Interviewer: The target is a DUF7793 domain-containing protein from Sinomicrobium: MNTVTACIENSMAYFWISEGILYVKYKAGTFLGLDNARELTAERLRLQREKPYPVFVDMRKVKNIDRAARCYFAREGSILISAMAIYTPSPQTKAIADFYLLTNIPVVPTQLFENKHSAINYLKSFLQPGY

The starting antibody Fv, numbered sequentially along each chain, is: VH: DVQLQESGPSLVKPSQTLSLTCSVTGDSVLDVMWSWIRKFPGNRLEYMGYVLGDVPMIYNPSLKSRISITRDTSKNQYYLDLNSVTTEDTATYYCANHEDHYWGQGTLVTVSA VL: DIVLTQSPATLSVTPGNSVSLSCRASQSVGNRLHWYQQKSHESPRLLIKYASRLESGIPSRFRGRGRGTRFRLSINSVETEDFGMYFCQQNRGLYYTFGGGTKLEIK

Predicted starting complex, target first:
């Protein structure tokens, strides 16, 4: 059976939509500053075509994220996100995500997960009912 | 340390299914973007499609009705199936990892009666 | 579909001289344009990613530039090992595409 997904990428991440969830998978060694965060948000919005989605973020390969990028993601960078699940079992990136949740207080429902299935199940509760 | 090796038949008859295997060593096929690309006689490259782990993937629209890319995580392998081949499908077939920008050696498949 | 048009199709050069290869996109790809080299009987080798980033292990005589719809690959002081095919590739669209290639050959 052929499978189709709307996958796009830039130098920092892959973006795709599958079964009503928008996925972001960061590439190895990604450093997130404010300009990068704005670019990532623009790519996400282009894929969303003005429709809100729950978002799954795979942070396992992120190298670092600065304060300006965190502030941006928590507020302006959350436009058209209905909920976010941050997936990382890595201790270093888990610490970054925990700090983000504690101090930047994102404007959308956001939780951290070490298990991929748990993250997807969380996001499913934010899907719009089908017809 | 990471190696990709294509394997499969070098000759396929028209109307049959072309089936190739990409064996991956030194890396996992989980959560990684893998693709198939082919090079025709005359040096034209065509992107056939890709998978991202087990997530549904993009296929080239010209191949969409004929192509399937699948994997077996226990064998650490990716597969290409191309149905109803014609002589125009004669090409060198490559598997590739787009995240780390490395390609297999390629395998020539000739479609002829 | 984003079409990449490479020119010239063939470029003959004496080793030691410099060359520039062109790739034009039918619509903007931003910086999502990459350059590959393929020598006879070898797999394609990435040279430049994201228009201008030199891949690790690639000699500094290779340089990429451009943005949007117009891109160039420059090779300063061509060496005999540089002869072969050069392809541009874009990954901005939903379907990744390659240019038709430029053959760099000895004059």

Designer: Every structure and outcome here comes from computation, not from an assay.

Interviewer: Writing H: and L: for the binder's heavy and light chains, and leaving target residues unprefixed, is H:H98R worth pursuing for binding?

Designer: No, it is predicted to bind far worse. H:H98, in CDR-H3, only grazes Y14, and with arginine there is no reliable placement of the binder. The longer, charged side chain may not fit. The starting design remains the incumbent.

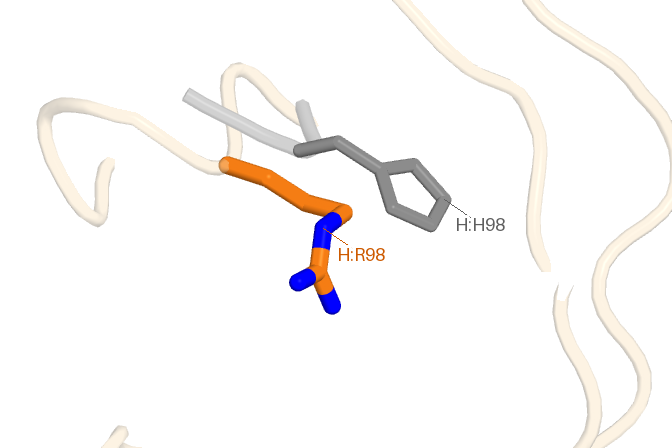
H:H98R, with the old side chain gray and the new orange; target residues are blue in close-ups, but none is near enough to appear here. Dashes in these pictures mark polar contacts in a single prediction; the discussion ignores those that don't recur across predictions.

Interviewer: Evaluate the effect of H:I58S on affinity.

Designer: Predicted affinity increases greatly, making this the incumbent. The CDR-H2 isoleucine rests against C7, while serine makes no lasting contact. Elsewhere, H:D31 gains hydrogen bonds with R60 and Y87, H:M33 reaches W16, and L:R92 no longer sits near the like-charged R46. Removing bulk may let the binder settle better.

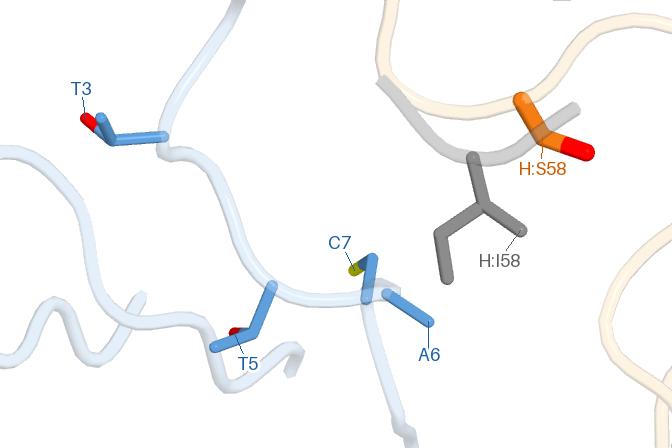
H:I58S with target T3, T5, A6 and C7.

Interviewer: How does H:H98R bind compared with this incumbent?

Designer: Far more weakly, by prediction. Here the histidine lies against Y14, and arginine again leaves the binding position unresolved. Seeing this in both backgrounds suggests the site suits a compact ring better.

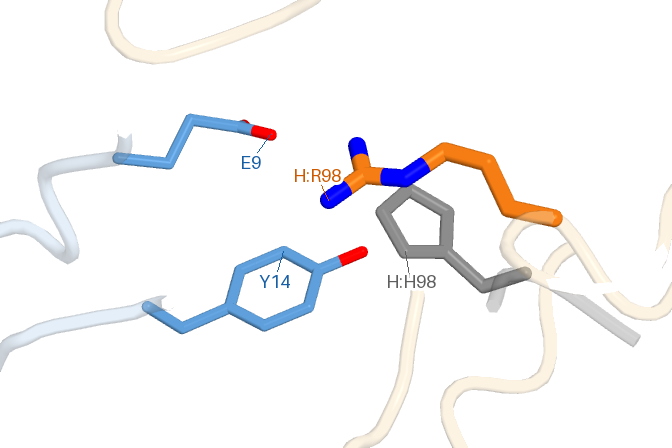
H:H98R laid onto the earlier design's pose, with target E9 and Y14.

Interviewer: Is H:G53E likely to make the binder stickier?

Designer: No, likely far less sticky. The CDR-H2 glycine has no stable contact. Glutamate meets W16 and forms salt bridges with K25, R60 and K116, but also approaches the negative D58. The binder shifts, and H:D31 loses its hydrogen bonds to K25, R60 and Y87. In this background, that rearrangement may cost more than the bridges return.

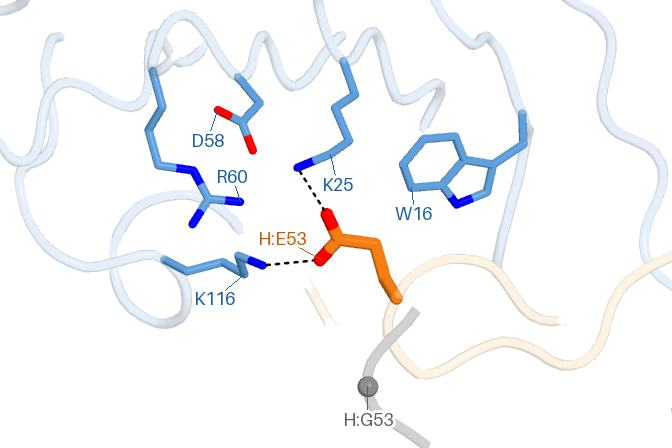
H:G53E with target W16, K25, D58, R60 and K116.

Interviewer: Does L:R32N weaken the interaction?

Designer: No, the modelled interaction is essentially unaffected, so the incumbent stays. In CDR-L1, asparagine gives up arginine's salt bridge with E43 and its contact with N10, but keeps the hydrogen bond to the E9 backbone. New contacts, H:E99 with Y14 and L:Y50 with E9, may compensate.

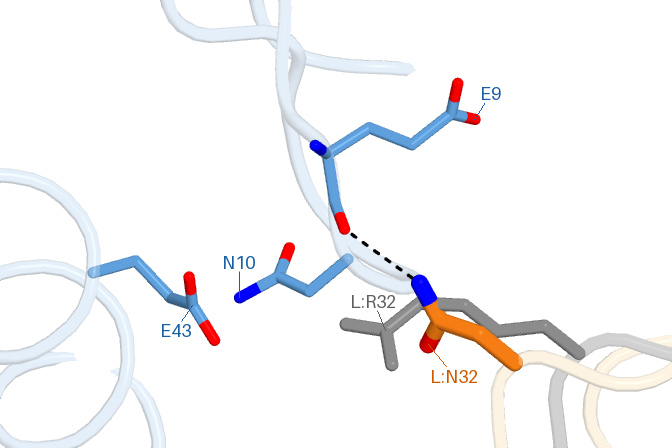
L:R32N with target E9, N10 and E43.

Interviewer: Should I expect L:Y50Q to boost binding?

Designer: No, expect a steep decline. This CDR-L2 tyrosine lies against N10 and S11 and hydrogen-bonds to K27 and the N10 backbone. Glutamine merely brushes S11, and H:D31 loses its backbone bond to K25. A polar tip apparently cannot replace the ring and hydroxyl together.

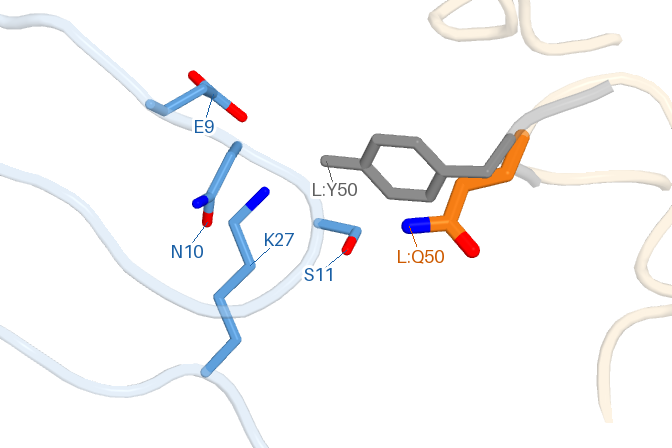
L:Y50Q with target E9, N10, S11 and K27.

Interviewer: Is H:M33F+H:Y50L+L:Y50N worth pursuing?

Designer: No, it is predicted to bind worse. In CDR-H1, phenylalanine keeps methionine's contacts with Y14 and W16 and trades K25 for C7. H:Y50 in CDR-H2 makes little contact, as does leucine. Asparagine at L:50 retains only S11. Although H:M57 and H:H98 gain hydrogen bonds, H:D31 loses those to R60 and Y87. Losing L:Y50 is a plausible cause, but this round cannot separate the substitutions.

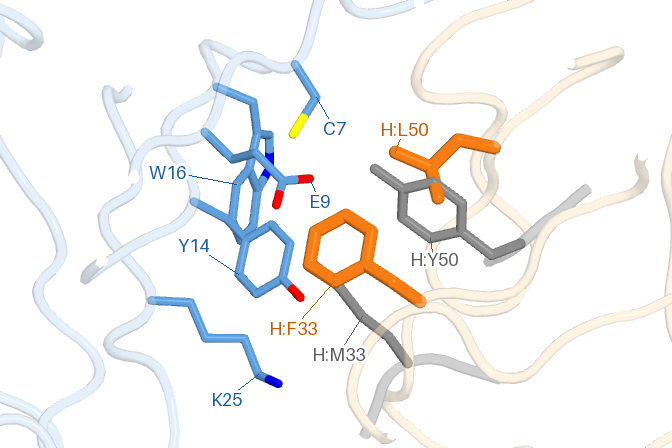
H:M33F+H:Y50L with target C7, E9, Y14, W16 and K25.

Interviewer: Evaluate the effect of L:Y50E on affinity.

Designer: Computed affinity decreases. Glutamate touches S11 but loses N10 and, despite its opposite charge, does not pair with K27. A new backbone hydrogen bond between H:K64 and N2 evidently falls short of compensating.

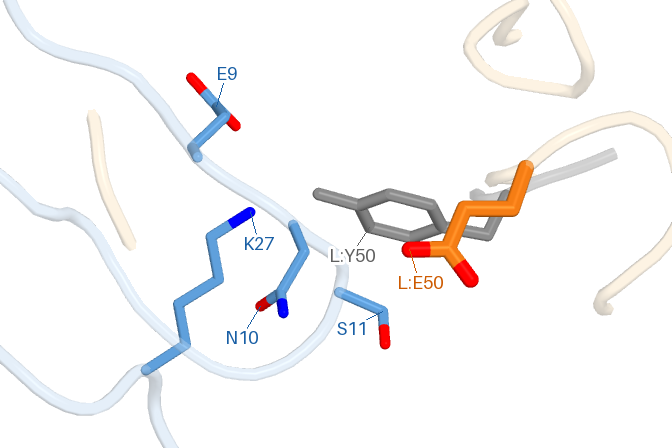
L:Y50E with target E9, N10, S11 and K27.

Interviewer: How does L:Y50L+L:N91R+L:L94Y compare with the incumbent?

Designer: It is predicted to bind far more weakly, with no dependable arrangement on the target. The substitutions remove L:Y50 and also L:N91, which hydrogen-bonds to E9 from CDR-L3; nearby L:L94 only skims A6. Disturbing two polar anchors together may be too much, though their shares are unknown.

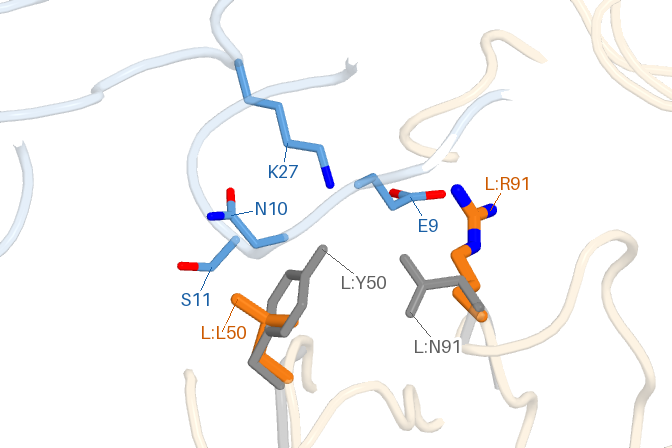
L:Y50L+L:N91R laid onto the earlier design's pose, with target E9, N10, S11 and K27.

Interviewer: Is H:L30Q+H:D31V+H:Y50F likely to make it stickier?

Designer: No, likely far less sticky, and the binder cannot be placed with confidence. H:L30 and H:Y50 hardly reach the target, whereas H:D31, in CDR-H1, has hydrogen bonds with K25, R60 and Y87 and a salt bridge with K116. Putting uncharged valine against this basic patch is my suspect, but it is not tested alone.

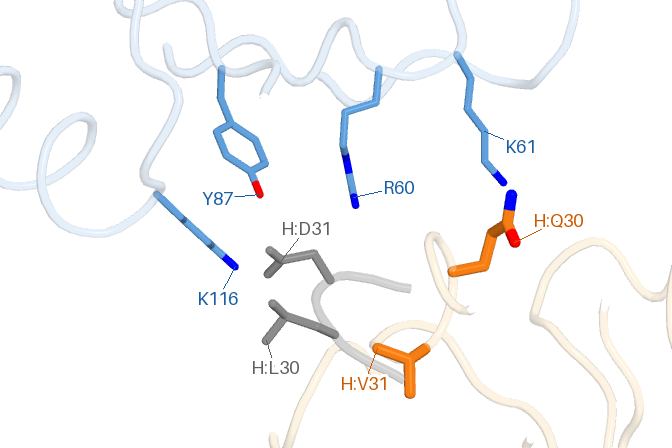
H:D31V+H:L30Q laid onto the earlier design's pose, with target R60, K61, Y87 and K116.

Interviewer: Does H:D31E+H:L52G+L:Y50S weaken the interaction?

Designer: Yes, the prediction is much weaker. Glutamate forms salt bridges with K25 and R60 in place of aspartate's network. Glycine in CDR-H2 gives up leucine's contact with W16, and serine keeps none of L:Y50's contacts. The binder moves: H:Y50 engages E9 and Y14, but H:M33 and H:M57 leave W16. The combined loss of packing probably matters.

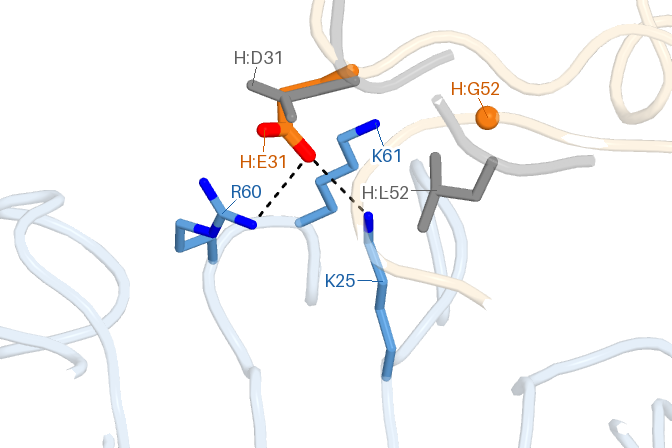
H:D31E+H:L52G, with the old binder laid onto the new pose, and target K25, R60 and K61.

Interviewer: Should I expect H:L52F+L:R32N+L:L94P to boost binding?

Designer: Yes, a boost is predicted, and all three enter the incumbent. Phenylalanine keeps W16 and adds K25, asparagine holds the E9 backbone, and proline drops a marginal touch on A6. H:H98 gains a hydrogen bond to E9, and L:R92 bridges to E43, which L:R32 has released. H:D31 exchanges its hydrogen bonds for a salt bridge with R60. The broader aromatic surface may help, and L:R32N alone is neutral, but the credit belongs to the set.

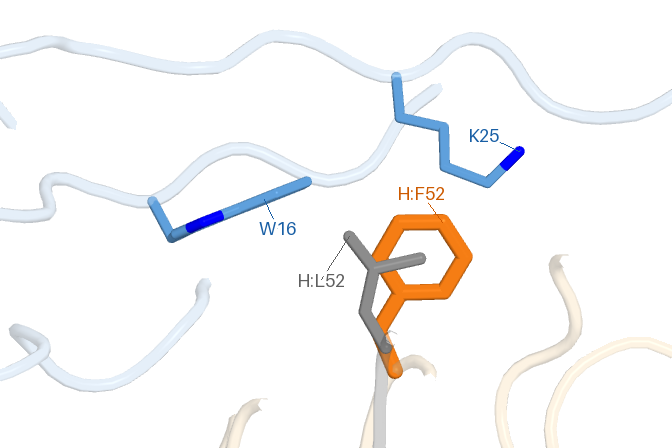
H:L52F with target W16 and K25.

Interviewer: Is L:R92Y worth pursuing?

Designer: No, predicted binding is far worse. This CDR-L3 arginine pairs with E43 and lies against R46 on a target helix, despite the like charge. Tyrosine holds neither, although H:M33 gains contact with W16. With asparagine at L:32, the remaining bridge to E43 may be especially valuable.

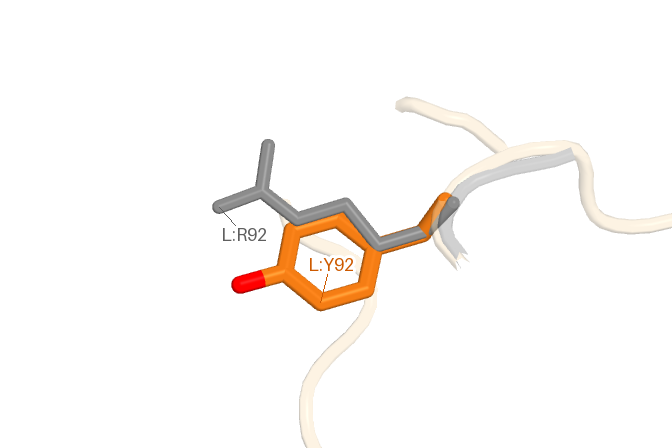
L:R92Y, with the old binder laid onto the new pose and no target residue near enough to draw.

Interviewer: Evaluate the effect of L:P94Y on affinity.

Designer: There is no discernible effect on predicted affinity, so proline stays. It has no persistent contact, whereas tyrosine rests on A6 and I8 and hydrogen-bonds to R49. The contacts do not explain why these additions bring no gain.

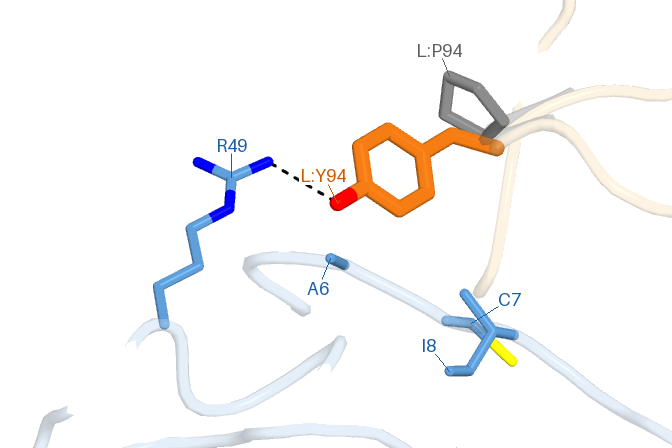
L:P94Y with target A6, C7, I8 and R49.

Interviewer: How does H:G53E bind compared with the present incumbent?

Designer: More tightly, by prediction, so it is kept. Where glycine offers no contact, glutamate lies against W16 and bridges to K25 and K116, though still near D58. H:F52 gains C7 and Y14, and H:D54 hydrogen-bonds to W16, while H:D31 gives up K116 and H:M57 loses its packing. The H:D31 hydrogen bonds lost with this substitution earlier are already absent, so the changed background may let glutamate fit at less cost.

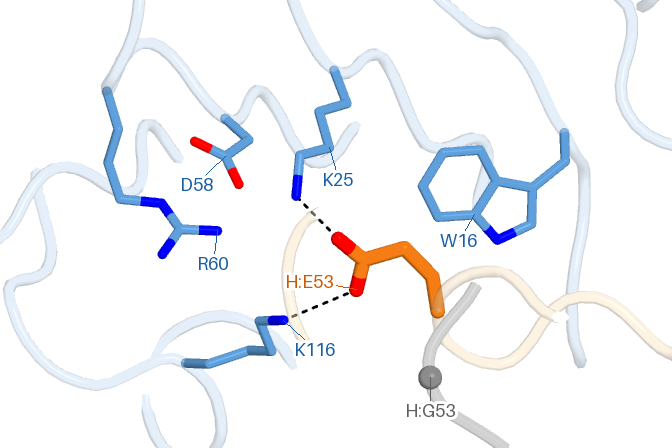
H:G53E, with the old binder laid onto the new pose, and target W16, K25, D58, R60 and K116.

Interviewer: Which design is best overall?

Designer: The one carrying H:L52F+H:G53E+H:I58S+L:R32N+L:L94P. It is predicted to bind far better than the start, with a moderately confident interface: VH: DVQLQESGPSLVKPSQTLSLTCSVTGDSVLDVMWSWIRKFPGNRLEYMGYVFEDVPMSYNPSLKSRISITRDTSKNQYYLDLNSVTTEDTATYYCANHEDHYWGQGTLVTVSA VL: DIVLTQSPATLSVTPGNSVSLSCRASQSVGNNLHWYQQKSHESPRLLIKYASRLESGIPSRFRGRGRGTRFRLSINSVETEDFGMYFCQQNRGPYYTFGGGTKLEIK

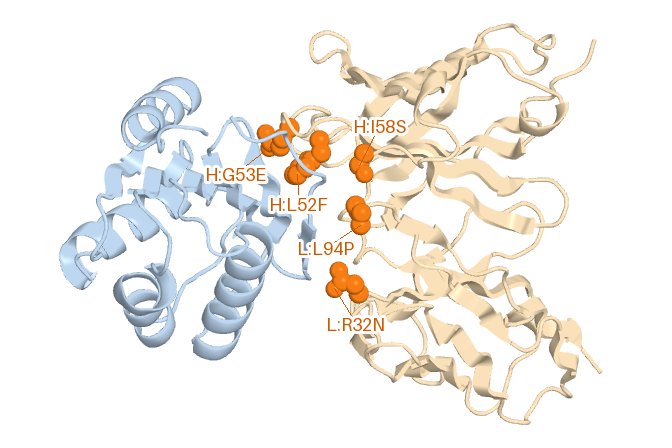
The final complex, with the target pale blue, the binder pale orange and side chains that differ from the start as orange spheres.

Interviewer: What does this target want from a binder?

Designer: The predictions favor hydrophobic cover over C7, Y14 and W16, here from H:M33, H:F52 and H:V55, with a small residue at H:58. Acidic side chains at H:31, H:53 and H:99 meet the basic K25, R60, K61 and K116, although glutamate at H:53 helps only in the later background.

E9 takes hydrogen bonds from H:H98, L:N32, L:N91 and L:Y96. Tyrosine at L:50 spans N10, S11 and K27, and arginine at L:92 pairs with E43. L:32 and L:94 are more tolerant.

The predictions argue against arginine at H:98, replacing L:Y50, and tyrosine at L:92 once L:R32 is gone. They also warn against assuming that extra contacts help, especially when making them displaces existing ones.